Engineer: The target is serine acetyltransferase from Bacteroides caccae. What site does our 65-residue minibinder cover?

Target sequence: MIRNREDLRFYLKEDMSQYSLSFWKYIAYLIYGFENAYILKYLRLLRYCEYHYNCHHKIRFHLYNIRRQHLGLKLNIDIPLNVCGYGLRIRHLSGGGGILLNARKIGNYCSFNSGVLLGNKDDNSKKPILGERVSFGPSAKAFGDIVIEDDVFVAPGAIVTKSVSKSQIVGGIPAKLLKNK

Starting binder: MLFFFYKEKARRLRAFFKEKGVTEKDFKNFIKFLGGQFKNERHFYRVFLKMSFQEFFNIYLALKE

This is the structural model for those sequences.
Amino acid sequence: MIRNREDLRFYLKEDMSQYSLSFWKYIAYLIYGFENAYILKYLRLLRYCEYHYNCHHKIRFHLYNIRRQHLGLKLNIDIPLNVCGYGLRIRHLSGGGGILLNARKIGNYCSFNSGVLLGNKDDNSKKPILGERVSFGPSAKAFGDIVIEDDVFVAPGAIVTKSVSKSQIVGGIPAKLLKNK
Amino acid sequence: MLFFFYKEKARRLRAFFKEKGVTEKDFKNFIKFLGGQFKNERHFYRVFLKMSFQEFFNIYLALKE
């Protein structure tokens, strides 16, 4: 959770590190309109929103949140505040479906491709909990009161409806164990 | 305009589910469930318009278990 300026700086650094971009290269890519730069811009807005929200900076939070919401709609991304750990990687958006990370908690260094949807299973279920370094392939989805533990890879197109133990590769519909890492 | 495209695709999806043997009530509940995941309706419509009929049906089947 981002509670101060030092936390904010750390989260911004760790998120940028997932894109192999220097700050100047990031600026150049924004000017040229490259997708990765706009995804990173969304993530930076997310972190500023979290910082100002948690520090009760109401006016600044509102201003950043308006920008985040507009960009999110354009990119078809919705990531809730204070859910995702640092080093968050959104790998691909062009040509794919949107991304909705409607989860209870997502650990550090998680990766999500285009078309990933996380949510509850029904009106009464809790949202998924994801551990550290969890990776979702394109169009992979997870629903319900489940725990997806550390170092799990969810194969493209898989739909997870039951908890997954650490370091497993799961796939299919409904998702089942394909391989232990 | 976004809502119009959503309504047209939803109508065709309903027919697809009906051919698969899904009742009208179960289809409506499924769509309500999916829409409920999103805080922004326009975001839901954009995601909805990008998903295939088979993807919707696969989610429906996975959630029934």

Analyst: The site runs from the target's helical L73 and K74, across loops carrying N76, D78, G97, L100, N102 and N120, to strand residues L117, K141 and F143 and the hydrophobic loop residues I159 and I173. The binder meets it mainly with helices 2, 3 and 4. All structures and binding effects here are computed, not measured. Each design builds on the best so far, the template.

Engineer: What do the binder substitutions F33D, F38D and V47I do?

Analyst: Predicted affinity falls sharply, so the starting design remains the template. Binder F33 lies against target N120, K121 and F143, F38 against L100, and V47 against L117. The variant has no reliable placement. Burying aspartates in place of aromatic rings is probably costly, though the three effects cannot be separated.

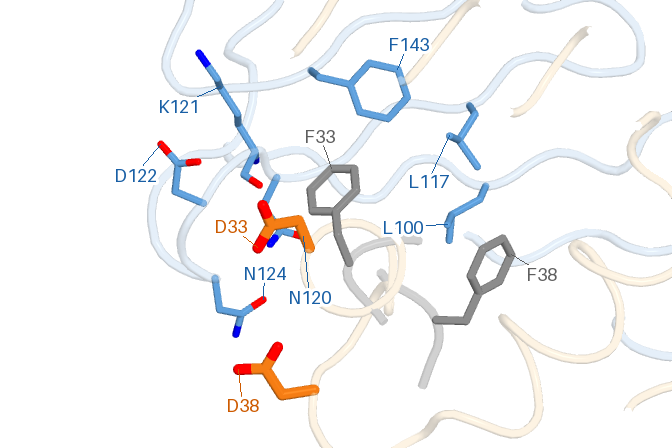
F33D and F38D near target L100, N120 and F143, with old side chains gray, new ones orange and target residues blue. Only one of the repeated predictions is pictured each time, with dashes for its possible hydrogen bonds; the text goes by what most predictions agree on, which may be fewer bonds.

Engineer: What about H43L and R46K, in helix 3?

Analyst: The modelled interaction gets stronger, and both carry forward. Binder L43 gives up histidine's hydrogen bonds to target N76 but still touches N76 and D78. Binder K46 keeps the bond to target L73's backbone and trades the one to K74 for one to N76. Lysine may take over the polar role, letting leucine simply fill space.

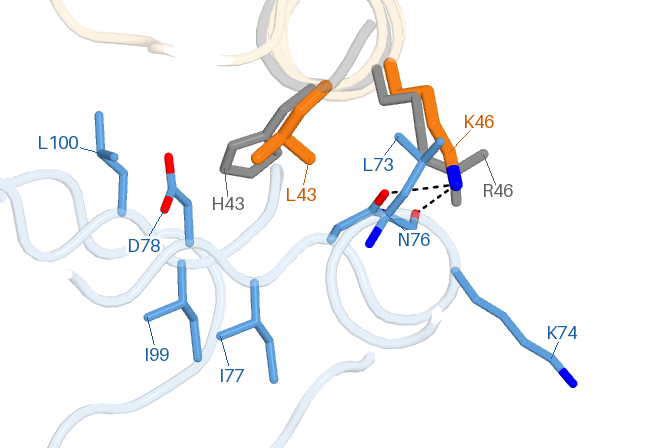
H43L and R46K beside target L73, K74, N76 and D78.

Engineer: And K46A, K50Y and I59K?

Analyst: This design comes out far behind in the prediction and is dropped. Its position on the target is uncertain, so only the old contacts offer clues. Alanine cannot reproduce binder K46's bonds to target L73 and N76, tyrosine may crowd target G97, and K59 puts a charge where isoleucine meets target K141, F143 and I159.

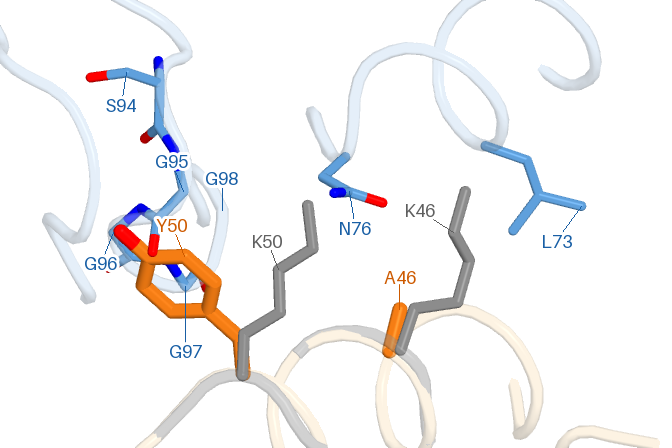
K50Y and K46A laid onto the earlier pose, near target L73, N76 and G97.

Engineer: How do F33M, Q37N and K39S fare?

Analyst: Predicted affinity rises, making this the template. In a binder loop, K39 only grazes target D78, whereas S39 hydrogen-bonds to it through backbone and side chain. In helix 2, the shorter N37 keeps its bonds to target N102 and N120 and adds one from its backbone to N102. Binder M33 retains only target K121, but binder L34 and M51 now reach F143 and L117, respectively. The added bonds plausibly help, though no substitution is isolated.

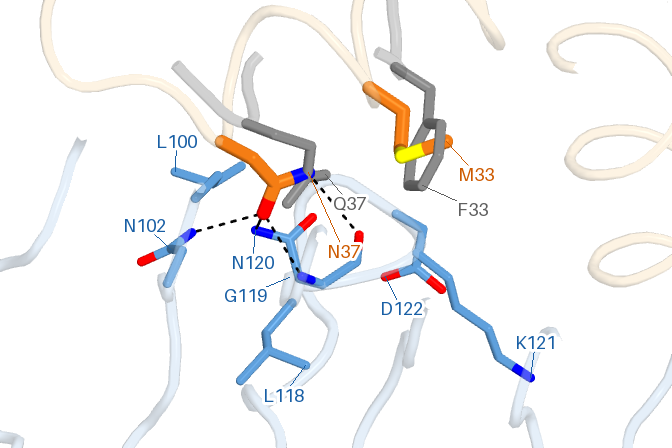
Q37N and F33M beside target N102, N120 and K121.

Engineer: What happens with F38D, L43K and M51E?

Analyst: The modelled interaction gets much weaker, and none is kept. Binder D38 loses phenylalanine's contact with target L100, and K43 only brushes the surface where leucine rests on N76 and D78. Binder E51 exchanges target L117 for a salt bridge to K141. The binder shifts, and its N37 loses target N102 and G119. The new charge pair apparently cannot repay those losses.

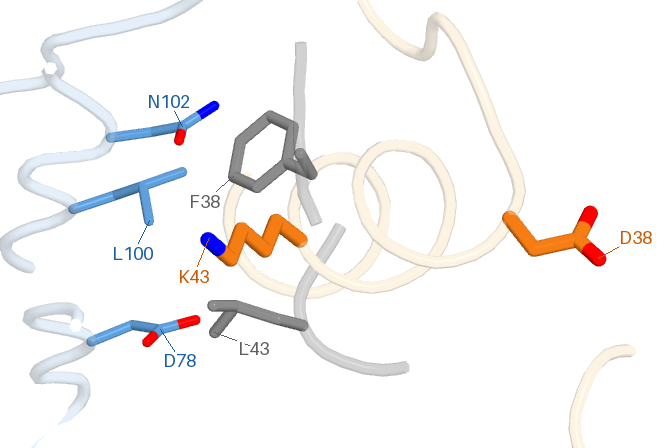
L43K and F38D near target D78, L100 and N102, with the old binder laid onto the new pose.

Engineer: What about R11E, S39R and L49V?

Analyst: Predicted affinity decreases, so the template stands. Binder R39 keeps the backbone bond to target D78 but lacks serine's side-chain bond, a possible cause. Positions 11 and 49 have no lasting target contact before or after. Binder M51 also leaves target L117, and K50 slides from target G97 to G96.

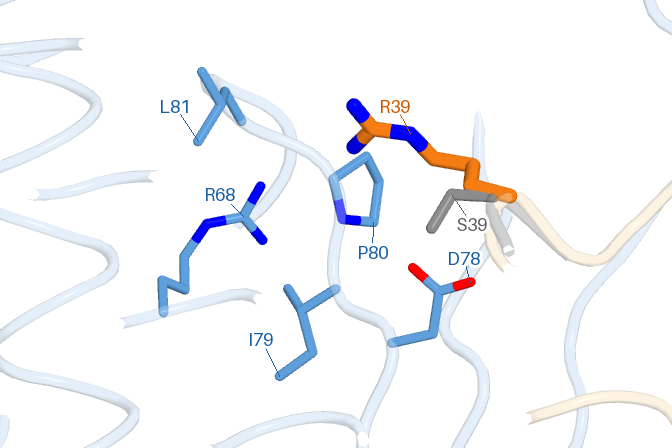
S39R beside target R68, D78 and P80.

Engineer: And M33Y, M51Y and A62T?

Analyst: The combination is computed to be unfavorable and is set aside. Position 33 moves from target K121 to D122 and D123. Binder Y51 adds target G97 and K141 to L117, while T62 adds I173 and P174 to I159. However, binder E55 loses its salt bridge to target K141, perhaps because Y51 intrudes. Touching more residues need not mean fitting better.

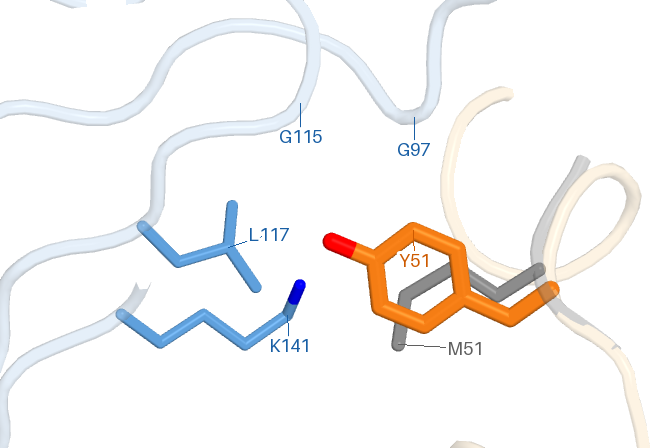
M51Y among target G97, L117 and K141.

Engineer: What do F38M, L43N and A62H do?

Analyst: Predicted affinity falls steeply, and the template is unchanged. No dependable binding arrangement emerges. The old side chains sit against target L100, the N76 and D78 pair, and I159, respectively. Losing a ring while making the other two positions polar may spoil that fit.

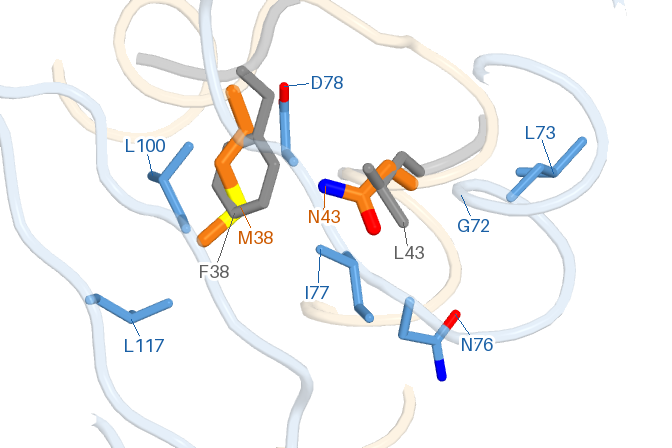
L43N and F38M laid onto the earlier pose, near target N76, D78 and L100.

Engineer: How about F30L, K50Q and Y60H?

Analyst: This design comes out ahead in the prediction and becomes the template. In helix 3, K50 merely touches target G97; Q50 lies along G96 and G97 and hydrogen-bonds to G97's backbone. Glycines leave their backbone accessible, which likely suits an amide. Binder L43 also gains target L73, and A62 gains P174. Positions 30 and 60 stay off the interface but could contribute indirectly.

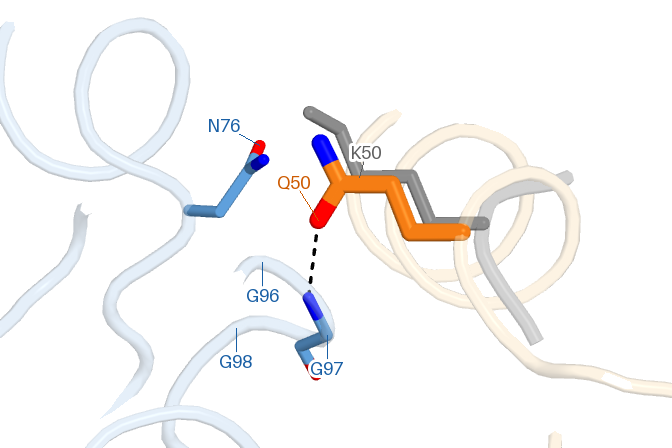
K50Q beside target G96, G97 and G98.

Engineer: What follows from F3Y and F56L?

Analyst: Predicted affinity is about the same, so neither is adopted. These positions, in helices 1 and 4, do not engage the target in either form. Binder E55 gains packing against target K141, without evident benefit.

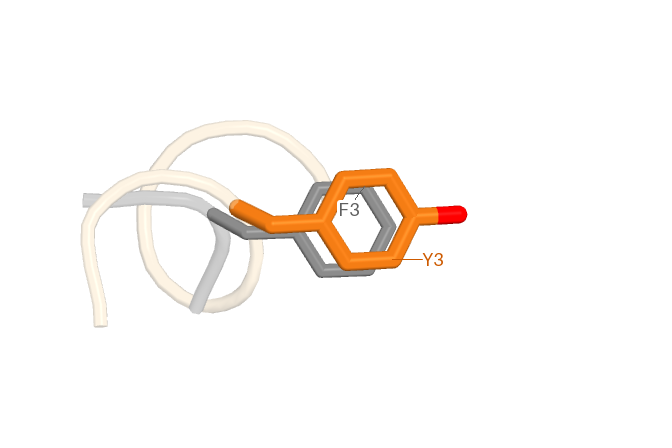
F3Y, with no target residue close enough to draw.

Engineer: And E24D, G36R and F53L?

Analyst: The modelled interaction holds level, and the template stays. Unlike glycine, R36 reaches from helix 2 to hydrogen-bond with target D122's backbone. Positions 24 and 53 remain out of contact.

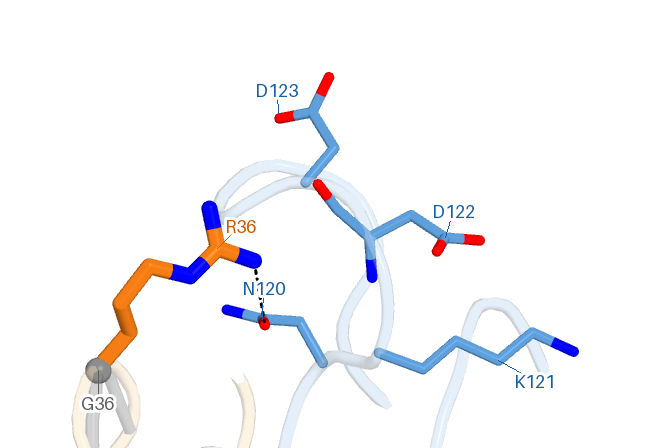
G36R near target N120, K121, D122 and D123.

Engineer: What if G36R comes with L49V?

Analyst: The prediction is essentially a tie, and neither carries forward. Binder R36 now bonds to target N120 and the backbones of K121 and D122, while position 49 still finds no partner. Ordering and desolvating a flexible arginine may cost what those bonds return.

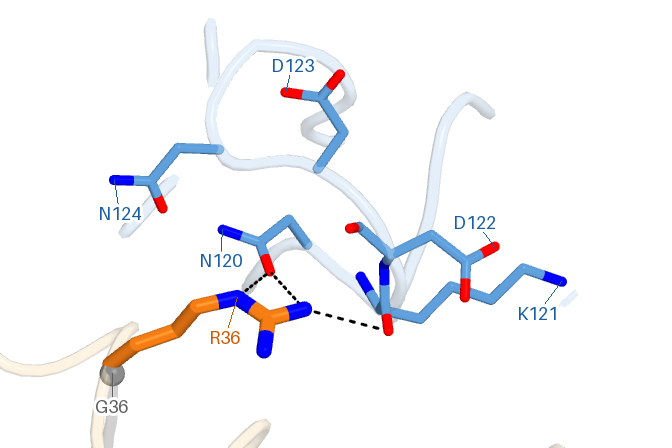
G36R beside target N120, K121 and D122.

Engineer: What about N37S, S39V and E65K?

Analyst: Predicted affinity decreases greatly, and all three are discarded. Binder S37 still bonds to target N102 and N120, but loses asparagine's side-chain bond to N102, its bond to N120's backbone and its contact with G119. Binder V39 has no hydroxyl for target D78, leaving only the backbone bond, and terminal K65 leaves target P174. The thinner polar network is a likely explanation.

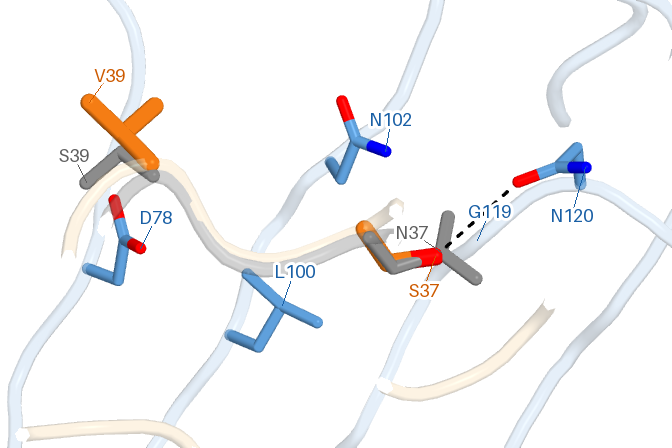
N37S and S39V near target D78, N102 and N120.

Engineer: How do G36R, F56L and E65A fare?

Analyst: Modelled binding hardly changes, so the template is retained. Binder R36 gains a salt bridge to target D123, position 56 stays clear, and E55 adds packing on target K141. Binder A65 touches target P174 as glutamate does, suggesting that this contact needs no charge.

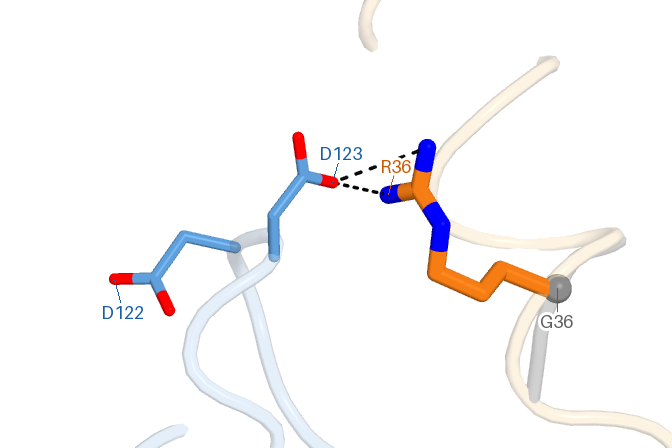
G36R beside target D122 and D123.

Engineer: And K7L with E24D?

Analyst: Predicted affinity stays roughly where it is, and neither is kept. These positions in helices 1 and 2 make no sustained target contact with either side chain.

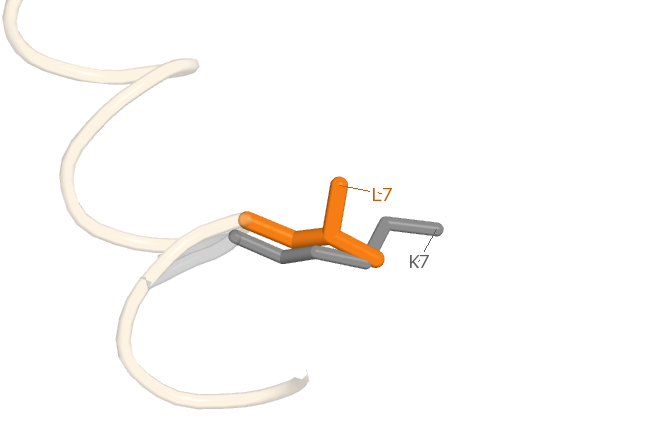
K7L, with no target residue near enough to show.

Engineer: Which design is best overall?

Analyst: The one carrying F30L, F33M, Q37N, K39S, H43L, R46K, K50Q and Y60H. It comes out far ahead of the start in the prediction, with a confidently modelled interface.

Final binder: MLFFFYKEKARRLRAFFKEKGVTEKDFKNLIKMLGGNFSNERLFYKVFLQMSFQEFFNIHLALKE

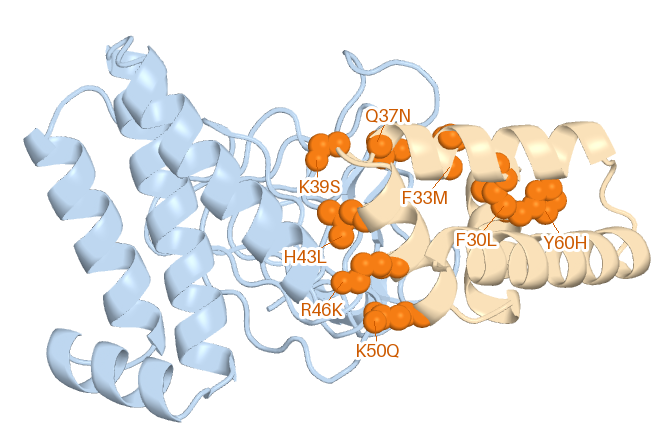
The whole final complex, with the target pale blue, the binder pale orange and side chains that differ from the start as orange spheres.

Engineer: So what does this target want from a binder?

Analyst: The predictions favor polar side chains matched to its loops: asparagine at 37 for target N102 and N120, serine at 39 for D78, lysine at 46 for N76 and the nearby L73 backbone, and glutamine at 50 for G97's backbone. Around these they favor nonpolar packing: binder F38 on target L100, L43 near L73, M51 on L117, M33 on K121, L34 and I59 on F143, and A62 on I159. Binder E55 pairs with target K141.

Because substitutions come in groups, these individual preferences are inferences. The predictions argue against charges at 33, 38, 43, 51 or 59, against removing the side-chain bonds at 37 and 39, and against bulk that displaces E55's salt bridge. Arginine at 36 adds contacts but no computed advantage.